# Reshaping a nanobody against a Nocardia helix-turn-helix protein

The nanobody covers a largely helical surface of an HTH iclR-type domain-containing protein from Nocardia, where hydrophobic side chains lie between arginines. Every structure and binding outcome here comes from computation, not experiment.

Target: MNRKRIRVVACLTRLGPNQRAVLHCLGDGVARSVAEIAARTGKSDTQVRSCLPSLWALRYVRPVPATGWAIAPDGVRAAALLRTHWR

Starting nanobody: QVQLQESGGGLVQPGGSLTLSCAASGYTISDYANGWFRQAPGKENEGVAAILSSGGTTTYADSVKGRFTISRDNAKDTVYLRMNSLKPEDTAIYYCASFGSDRDGGTYYEYWGQGTQVTVSS

This is the structural model for those sequences.
Amino acid sequence: MNRKRIRVVACLTRLGPNQRAVLHCLGDGVARSVAEIAARTGKSDTQVRSCLPSLWALRYVRPVPATGWAIAPDGVRAAALLRTHWR
Amino acid sequence: QVQLQESGGGLVQPGGSLTLSCAASGYTISDYANGWFRQAPGKENEGVAAILSSGGTTTYADSVKGRFTISRDNAKDTVYLRMNSLKPEDTAIYYCASFGSDRDGGTYYEYWGQGTQVTVSS
Repeated sequence: MNRKRIRVVACLTRLGPNQRAVLHCLGDGVARSVAEIAARTGKSDTQVRSCLPSLWALRYVRPVPATGWAIAPDGVRAAALLRTHWR
Repeated sequence: QVQLQESGGGLVQPGGSLTLSCAASGYTISDYANGWFRQAPGKENEGVAAILSSGGTTTYADSVKGRFTISRDNAKDTVYLRMNSLKPEDTAIYYCASFGSDRDGGTYYEYWGQGTQVTVSS
């Protein structure tokens, strides 16, 4: 049983590979559906949908009614950083 | 073992109020971003409110701004959602969740509760 928790404040701003791909895809400011994001990233619809709650909670993306998802202002800065290190 | 447990759901009349609680165990919630999500029958899961680990910055869905308030009590490892001016459209199962990574670029984790039903009906 593990009741101790390692403090992870610095790690809460880190993104996983799928989250980075989704954010990078939206970095041009174009709103895209889950299916469009999946197609552009090579991820499944399920993988994309799994990223959206955390990206929304971190203020990096916002829903666009009837269309899908777009980058939010805080996400623009994060996506710019990803472009300098994207491989 | 990590657990999130929602409570405080129930039946309420339109215009009424409820406060949901999400008790965390097995980890420290202040190290994570925490959020409330809801799913109504036939609809996709939607973000309702979130609070970041640093500084307590909050995000709300447009449909709930001005009516709902997320807060966190770090001493109790508990996240709250105070819901005022409830509407039939707020009827859903409400889930709490935590998002983040362990120390120094470790594995990314998401923790989800089992949900609590909120029904707004006359």

Numbering is sequential along each chain, not by an antibody scheme. All mutations are in the binder. Each step modifies the reference, the best design so far.

## Step 1: D104W

D104, in CDR3, has no steady target contact. Does tryptophan here cost any binding?

Result: Yes, predicted binding drops. The variant has no reliable pose, so the cause is unclear.

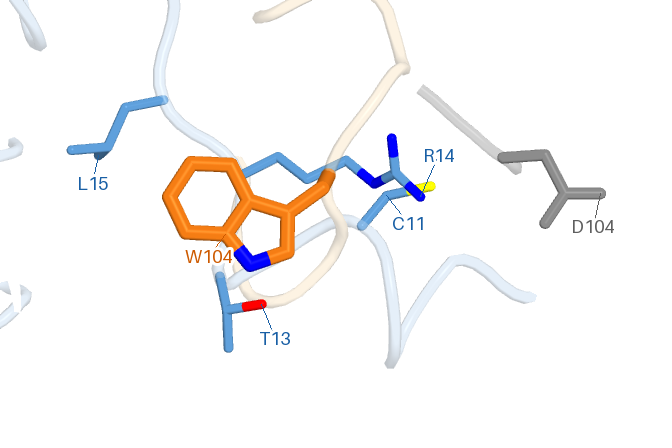
D104W overlaid on the reference pose near target C11, R14 and L15, with the old side chain gray, the new one orange and target residues blue. Each close-up shows one of several predicted models, with close polar atoms joined by dashes; the description keeps to bonds found in a majority of the models.

## Step 2: A33E

A33, in CDR1, grazes target L58. Would you expect glutamate to destabilise the complex?

Result: Yes, the complex is predicted to be less stable, and its geometry is uncertain. A longer, charged side chain may fit poorly beside leucine.

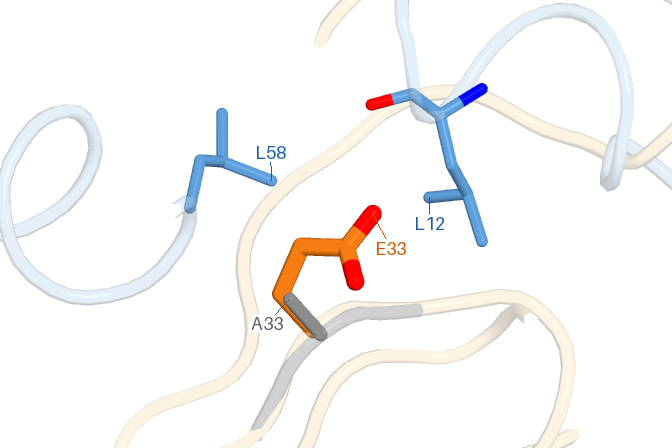
A33E overlaid on the reference pose, with target L12 and L58.

## Step 3: Y32D/T57Y/Y108D

Y32 (CDR1) has no steady contact, and T57 (CDR2) rests against target R59. Y108 (CDR3) lies against target Q19 and hydrogen-bonds to it and S54. With these mutations, would binding get stronger?

Result: No, it is predicted to weaken sharply, with no dependable pose. Losing Y108's contacts is a plausible cause, but no mutation is isolated.

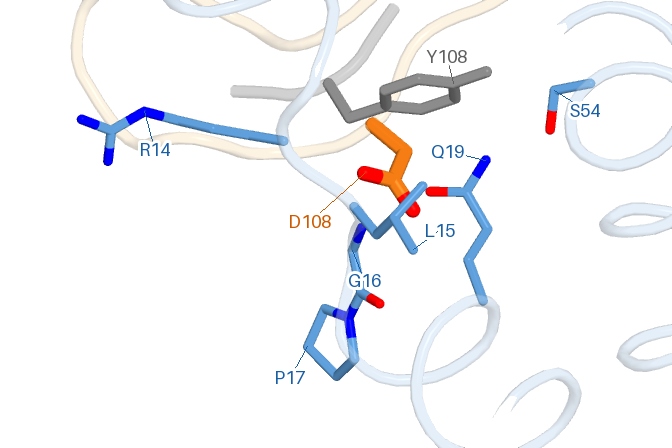
Y108D overlaid on the reference pose, with target L15, Q19 and S54.

## Step 4: R103E

R103, in CDR3, makes no lasting target contact. Does reversing its charge improve or worsen binding?

Result: It improves predicted binding, and R103E joins the reference. The binder shifts, and E103 settles against target R7. An acid probably suits this arginine-rich stretch better than another positive charge.

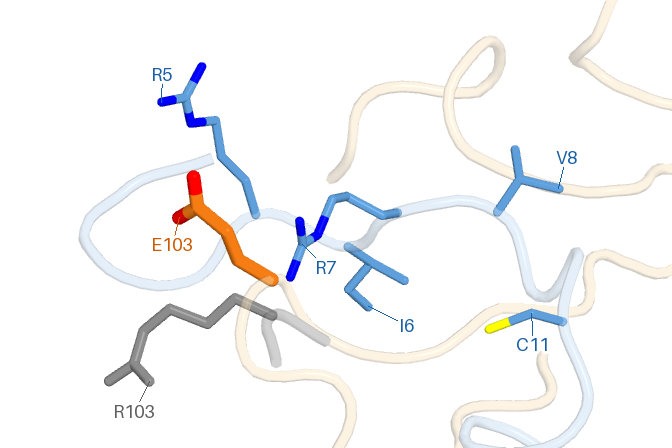
R103E with target R5, R7 and C11.

## Step 5: A33R

A33 now lightly touches target V8 and L58. Does arginine leave the target more firmly bound?

Result: No, far less firmly in the prediction, and no convincing pose emerges. Both charges fare badly here, suggesting limited room or a dislike of buried charge.

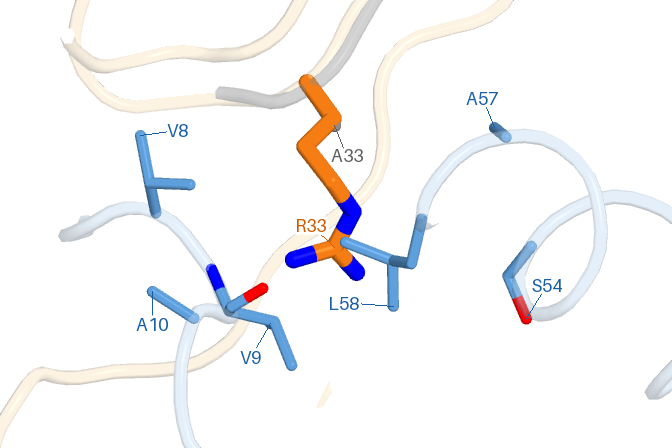
A33R overlaid on the reference pose, with target V8, A57 and L58.

## Step 6: E103D

E103 lies against target R7. Does the shorter aspartate improve binding?

Result: No, it is predicted to be roughly neutral, so E103 stays. D103 keeps the contact and adds a salt bridge to R7, yet either acid seems to serve equally well.

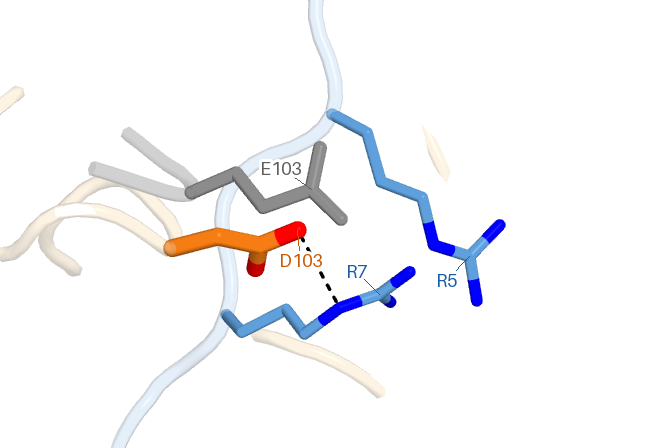
E103D with target R5 and R7.

## Step 7: Y32V

In the current reference, Y32 leans on target I6. Does trading its ring for valine cost any binding?

Result: No, predicted binding gains, and Y32V is carried forward. V32 meets target C11 and L58, while the binder's G105 gains a backbone hydrogen bond to target R14. Reaching this hydrophobic spot may help seat the neighbouring CDR3.

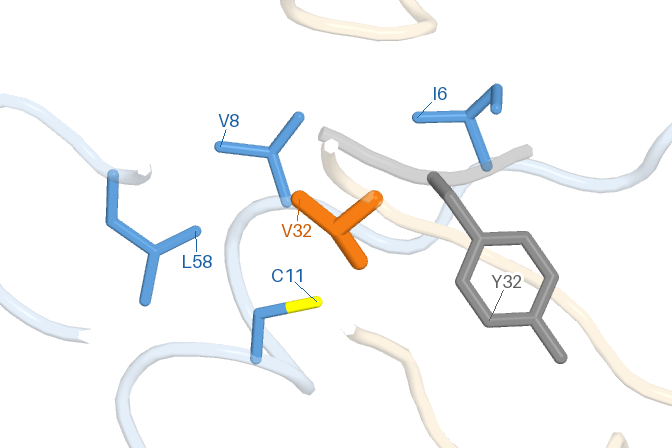
Y32V with target I6, C11 and L58.

## Step 8: T57N

T57 rests against target R59. Would you expect asparagine to destabilise the complex?

Result: No, predicted stability is about the same, and T57 stays. N57 makes the same contact, so either small polar side chain appears adequate.

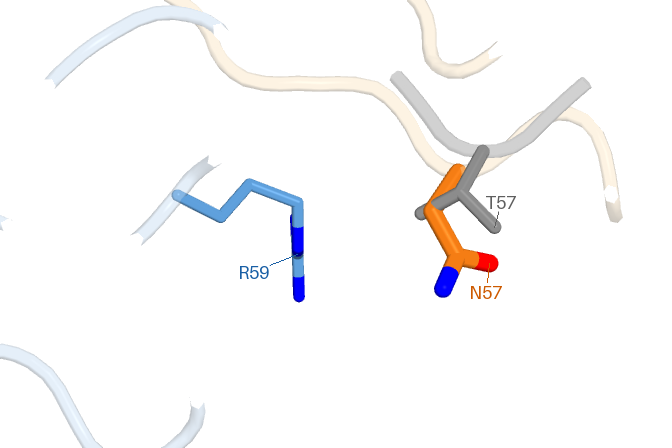
T57N with target R59.

## Step 9: G105T

G105, in CDR3, hydrogen-bonds through its backbone to target R14. With threonine here, would binding get stronger?

Result: No, predicted binding stays about level, and the reference is unchanged. T105 has no steady contact, and the binder's V32 leaves target C11. Neither lost interaction appears essential.

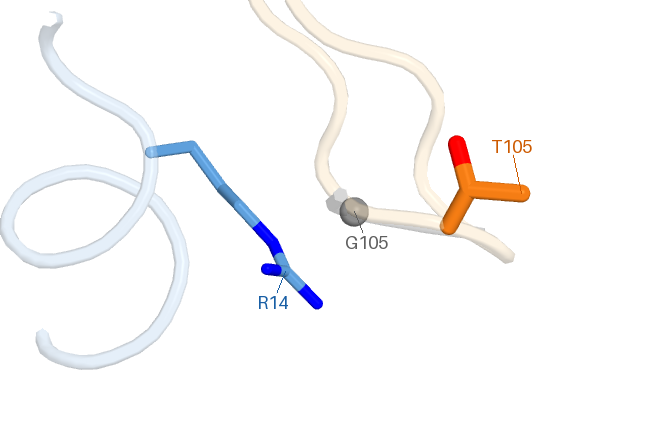
G105T with target R14.

## Step 10: S101G

S101, in CDR3, touches and hydrogen-bonds to target R14. Does removing its side chain improve or worsen binding?

Result: Neither; the prediction looks neutral, and S101 stays. G101 bonds to R14 through its backbone, while the binder's G105 loses its own bond. The loop seems able to hold this arginine in several ways.

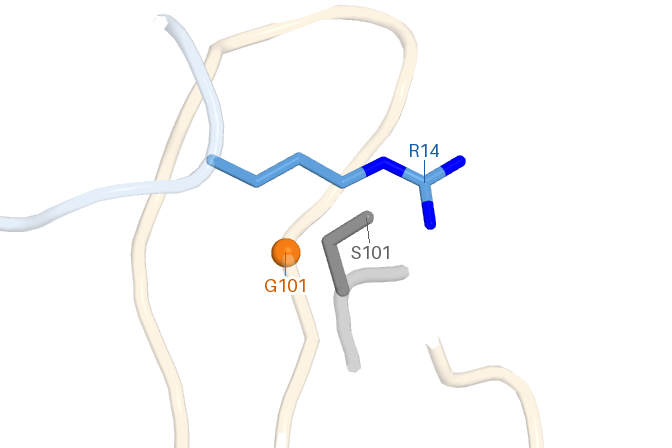
S101G with target R14.

## Step 11: S53R

S53, in CDR2, has no consistent target contact. Does arginine leave the target more firmly bound?

Result: No, about as firmly in the model, so S53 stays. The pose moves and the binder's V32 loses target C11. R53 finds no steady partner, which may explain the indifference.

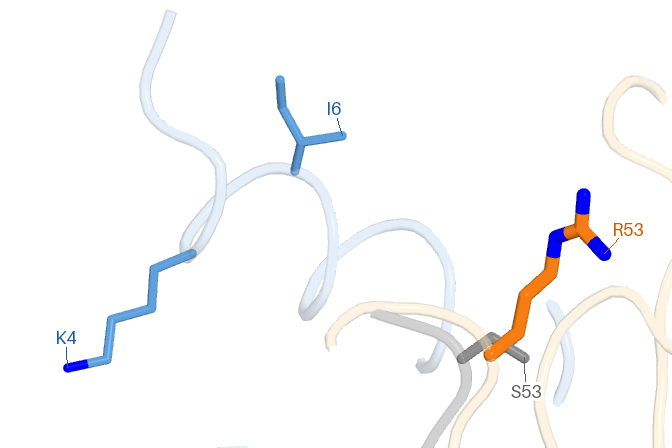
S53R with target K4 and I6.

## Step 12: F99M

F99, in CDR3, presses against target P53, S54 and A57. Does methionine improve binding?

Result: No, predicted binding worsens. In a shifted pose, M99 touches target V9 and S54. The binder's L52 and T57 leave target R59, and V32 leaves target C11. New contacts from the binder's T59, to target A57 and R59, and T107, to target Q19, do not compensate. A flexible chain probably covers the helix less well than phenylalanine.

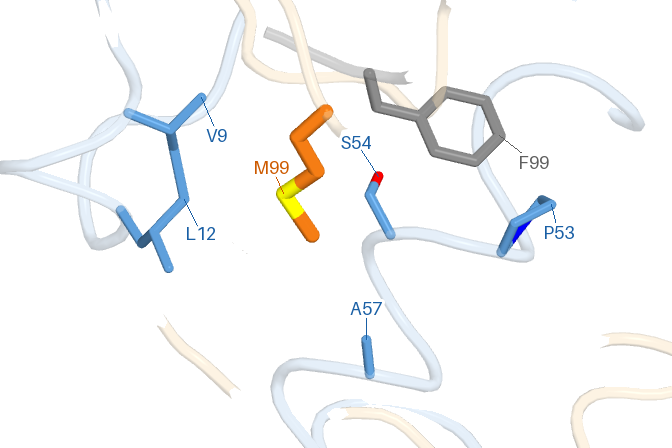
F99M with target V9, P53, S54 and A57.

## Step 13: T59W/S101D/E103Y

T59 (CDR2) sits against target W56 and hydrogen-bonds to R59. S101 bonds to target R14, while E103 now has no steady contact. Do these mutations cost any binding?

Result: Yes, the predicted loss is large, and the binder has no reliable placement. Tryptophan might crowd target W56, but the three effects cannot be separated.

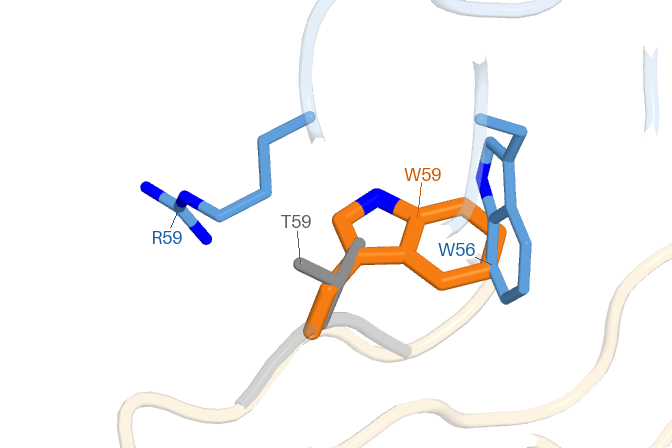
T59W overlaid on the reference pose, with target W56 and R59.

## Step 14: G105D

G105 offers its backbone to target R14. Would you expect aspartate to destabilise the complex?

Result: No, computed stability barely changes, and G105 stays. The pose shifts, D105 only brushes R14, and the binder's V32 loses target C11. Placing an acid near an arginine does not guarantee a salt bridge.

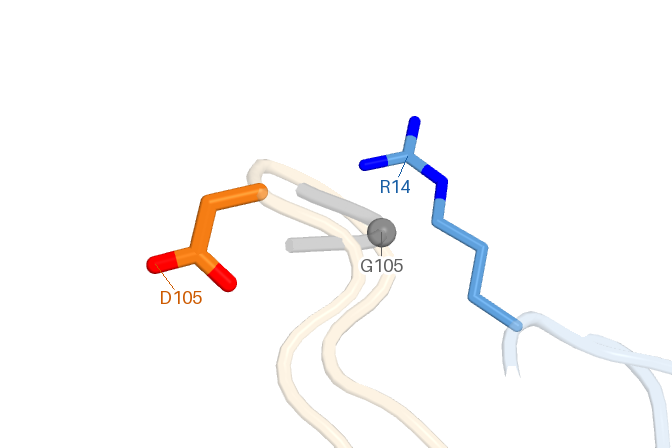
G105D with target R14, the old binder overlaid on the new pose.

## Step 15: F99Y

F99 covers target P53, S54 and A57. With a hydroxyl added to its ring, would binding get stronger?

Result: No, it is predicted to become much weaker, with no trustworthy pose. The hydroxyl may lack room or a hydrogen-bond partner. Together with methionine, this suggests a close fit for phenylalanine.

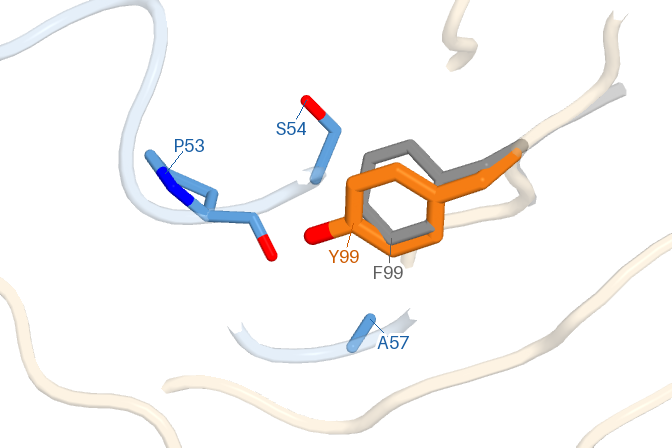
F99Y overlaid on the reference pose, with target P53, S54 and A57.

## Step 16: S30Q

S30, in CDR1, makes no steady contact. Does glutamine improve or worsen binding?

Result: Neither, by prediction, so S30 stays. Q30 skims target I6, and the binder's G105 loses its bond to target R14. Position 30 appears peripheral.

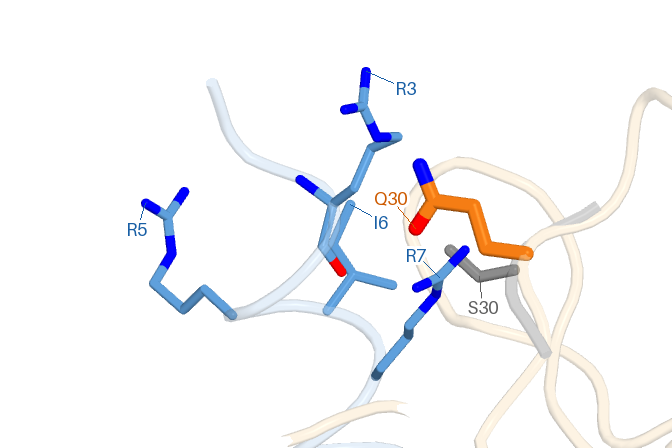
S30Q with target R5, I6 and R7.

## Step 17: L52A/S101P/T107S

L52 (CDR2) nestles against target L58 and R59. In CDR3, S101 bonds to target R14, which T107 grazes. Do these mutations leave the target more firmly bound?

Result: No, predicted binding is far weaker, and the pose is unresolved. Alanine removes hydrophobic bulk and proline restricts the loop; either could contribute, but neither is tested alone.

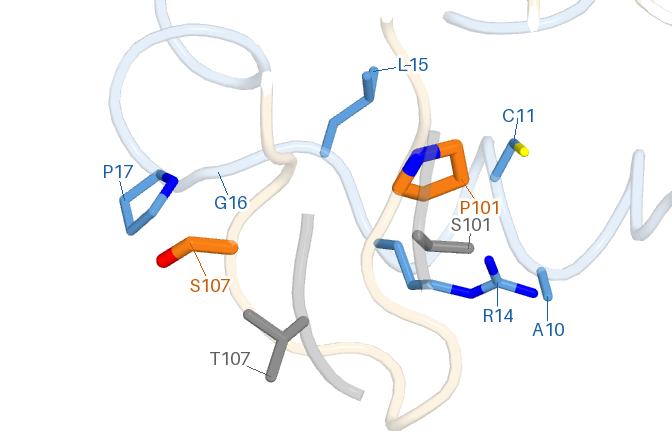
S101P and T107S overlaid on the reference pose, with target C11, R14 and L15.

## Step 18: T28M/V32R/G105T

T28 (CDR1) has no steady contact, V32 touches target C11 and L58, and G105 bonds to target R14. Does this combination improve binding?

Result: Yes, predicted binding improves, and all three mutations are kept. In a shifted pose, R32 lies against target R14 and L58 and hydrogen-bonds to R14's backbone and Y60. M28 has no steady contact, and T105 merely brushes target R7 and C11.

Arginine's long stem and polar tip may suit this mixed surface. Since G105T alone looked neutral, R32 is a plausible contributor, but no variant isolates it.

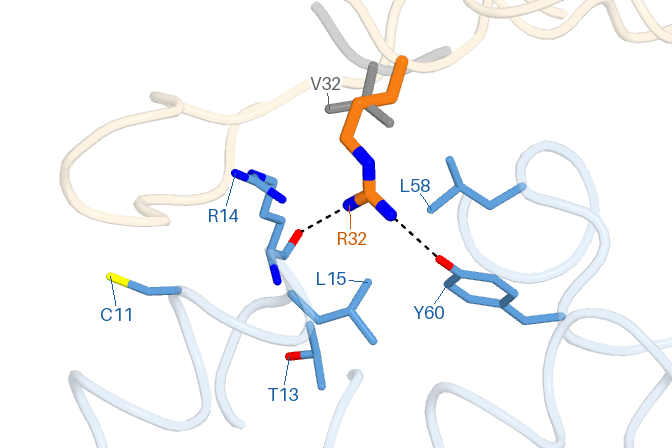
V32R with target R14, L58 and Y60.

## The final design

The best design carries T28M/V32R/R103E/G105T. Its modelled interface is confident, and its predicted binding is far better than the starting nanobody's.

Final nanobody: QVQLQESGGGLVQPGGSLTLSCAASGYMISDRANGWFRQAPGKENEGVAAILSSGGTTTYADSVKGRFTISRDNAKDTVYLRMNSLKPEDTAIYYCASFGSDEDTGTYYEYWGQGTQVTVSS

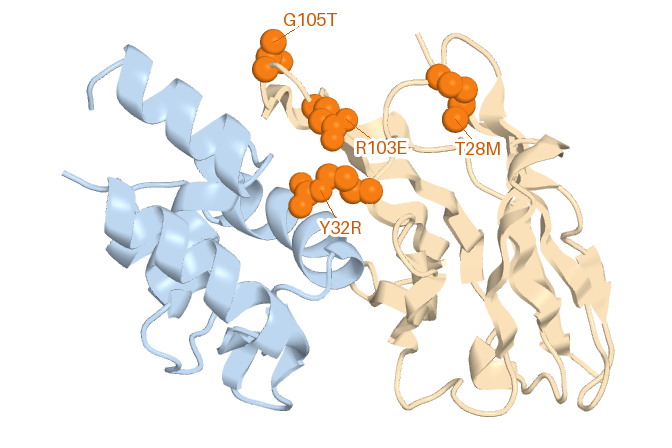
The final complex, with the target pale blue, the binder pale orange and side chains that differ from the start as orange spheres.

## What this target wants

The predictions favor hydrophobic cover for the target helix spanning P53 to L58, supplied by the binder's F37, A50, L52, F99 and W112. Position 99 prefers phenylalanine to methionine or tyrosine. Position 33, against target A57, prefers alanine to long, charged residues.

Polar contacts surround this core. The binder's E44 pairs with target R49, Y108 bonds to target Q19 and S54, and T59 and the backbone of T58 bond to target R59. These persist in the final model, though none is tested alone.

At binder position 32, the predictions favor reaching target L58, with valine or, in the best combination, an arginine that also bonds to the target's R14 backbone and Y60. They favor an acid over arginine at 103, even though E103 ends without a steady contact. Binder positions 30, 53, 57, 101 and 105 tolerate the single mutations tried, whereas tryptophan at 104 is one to avoid.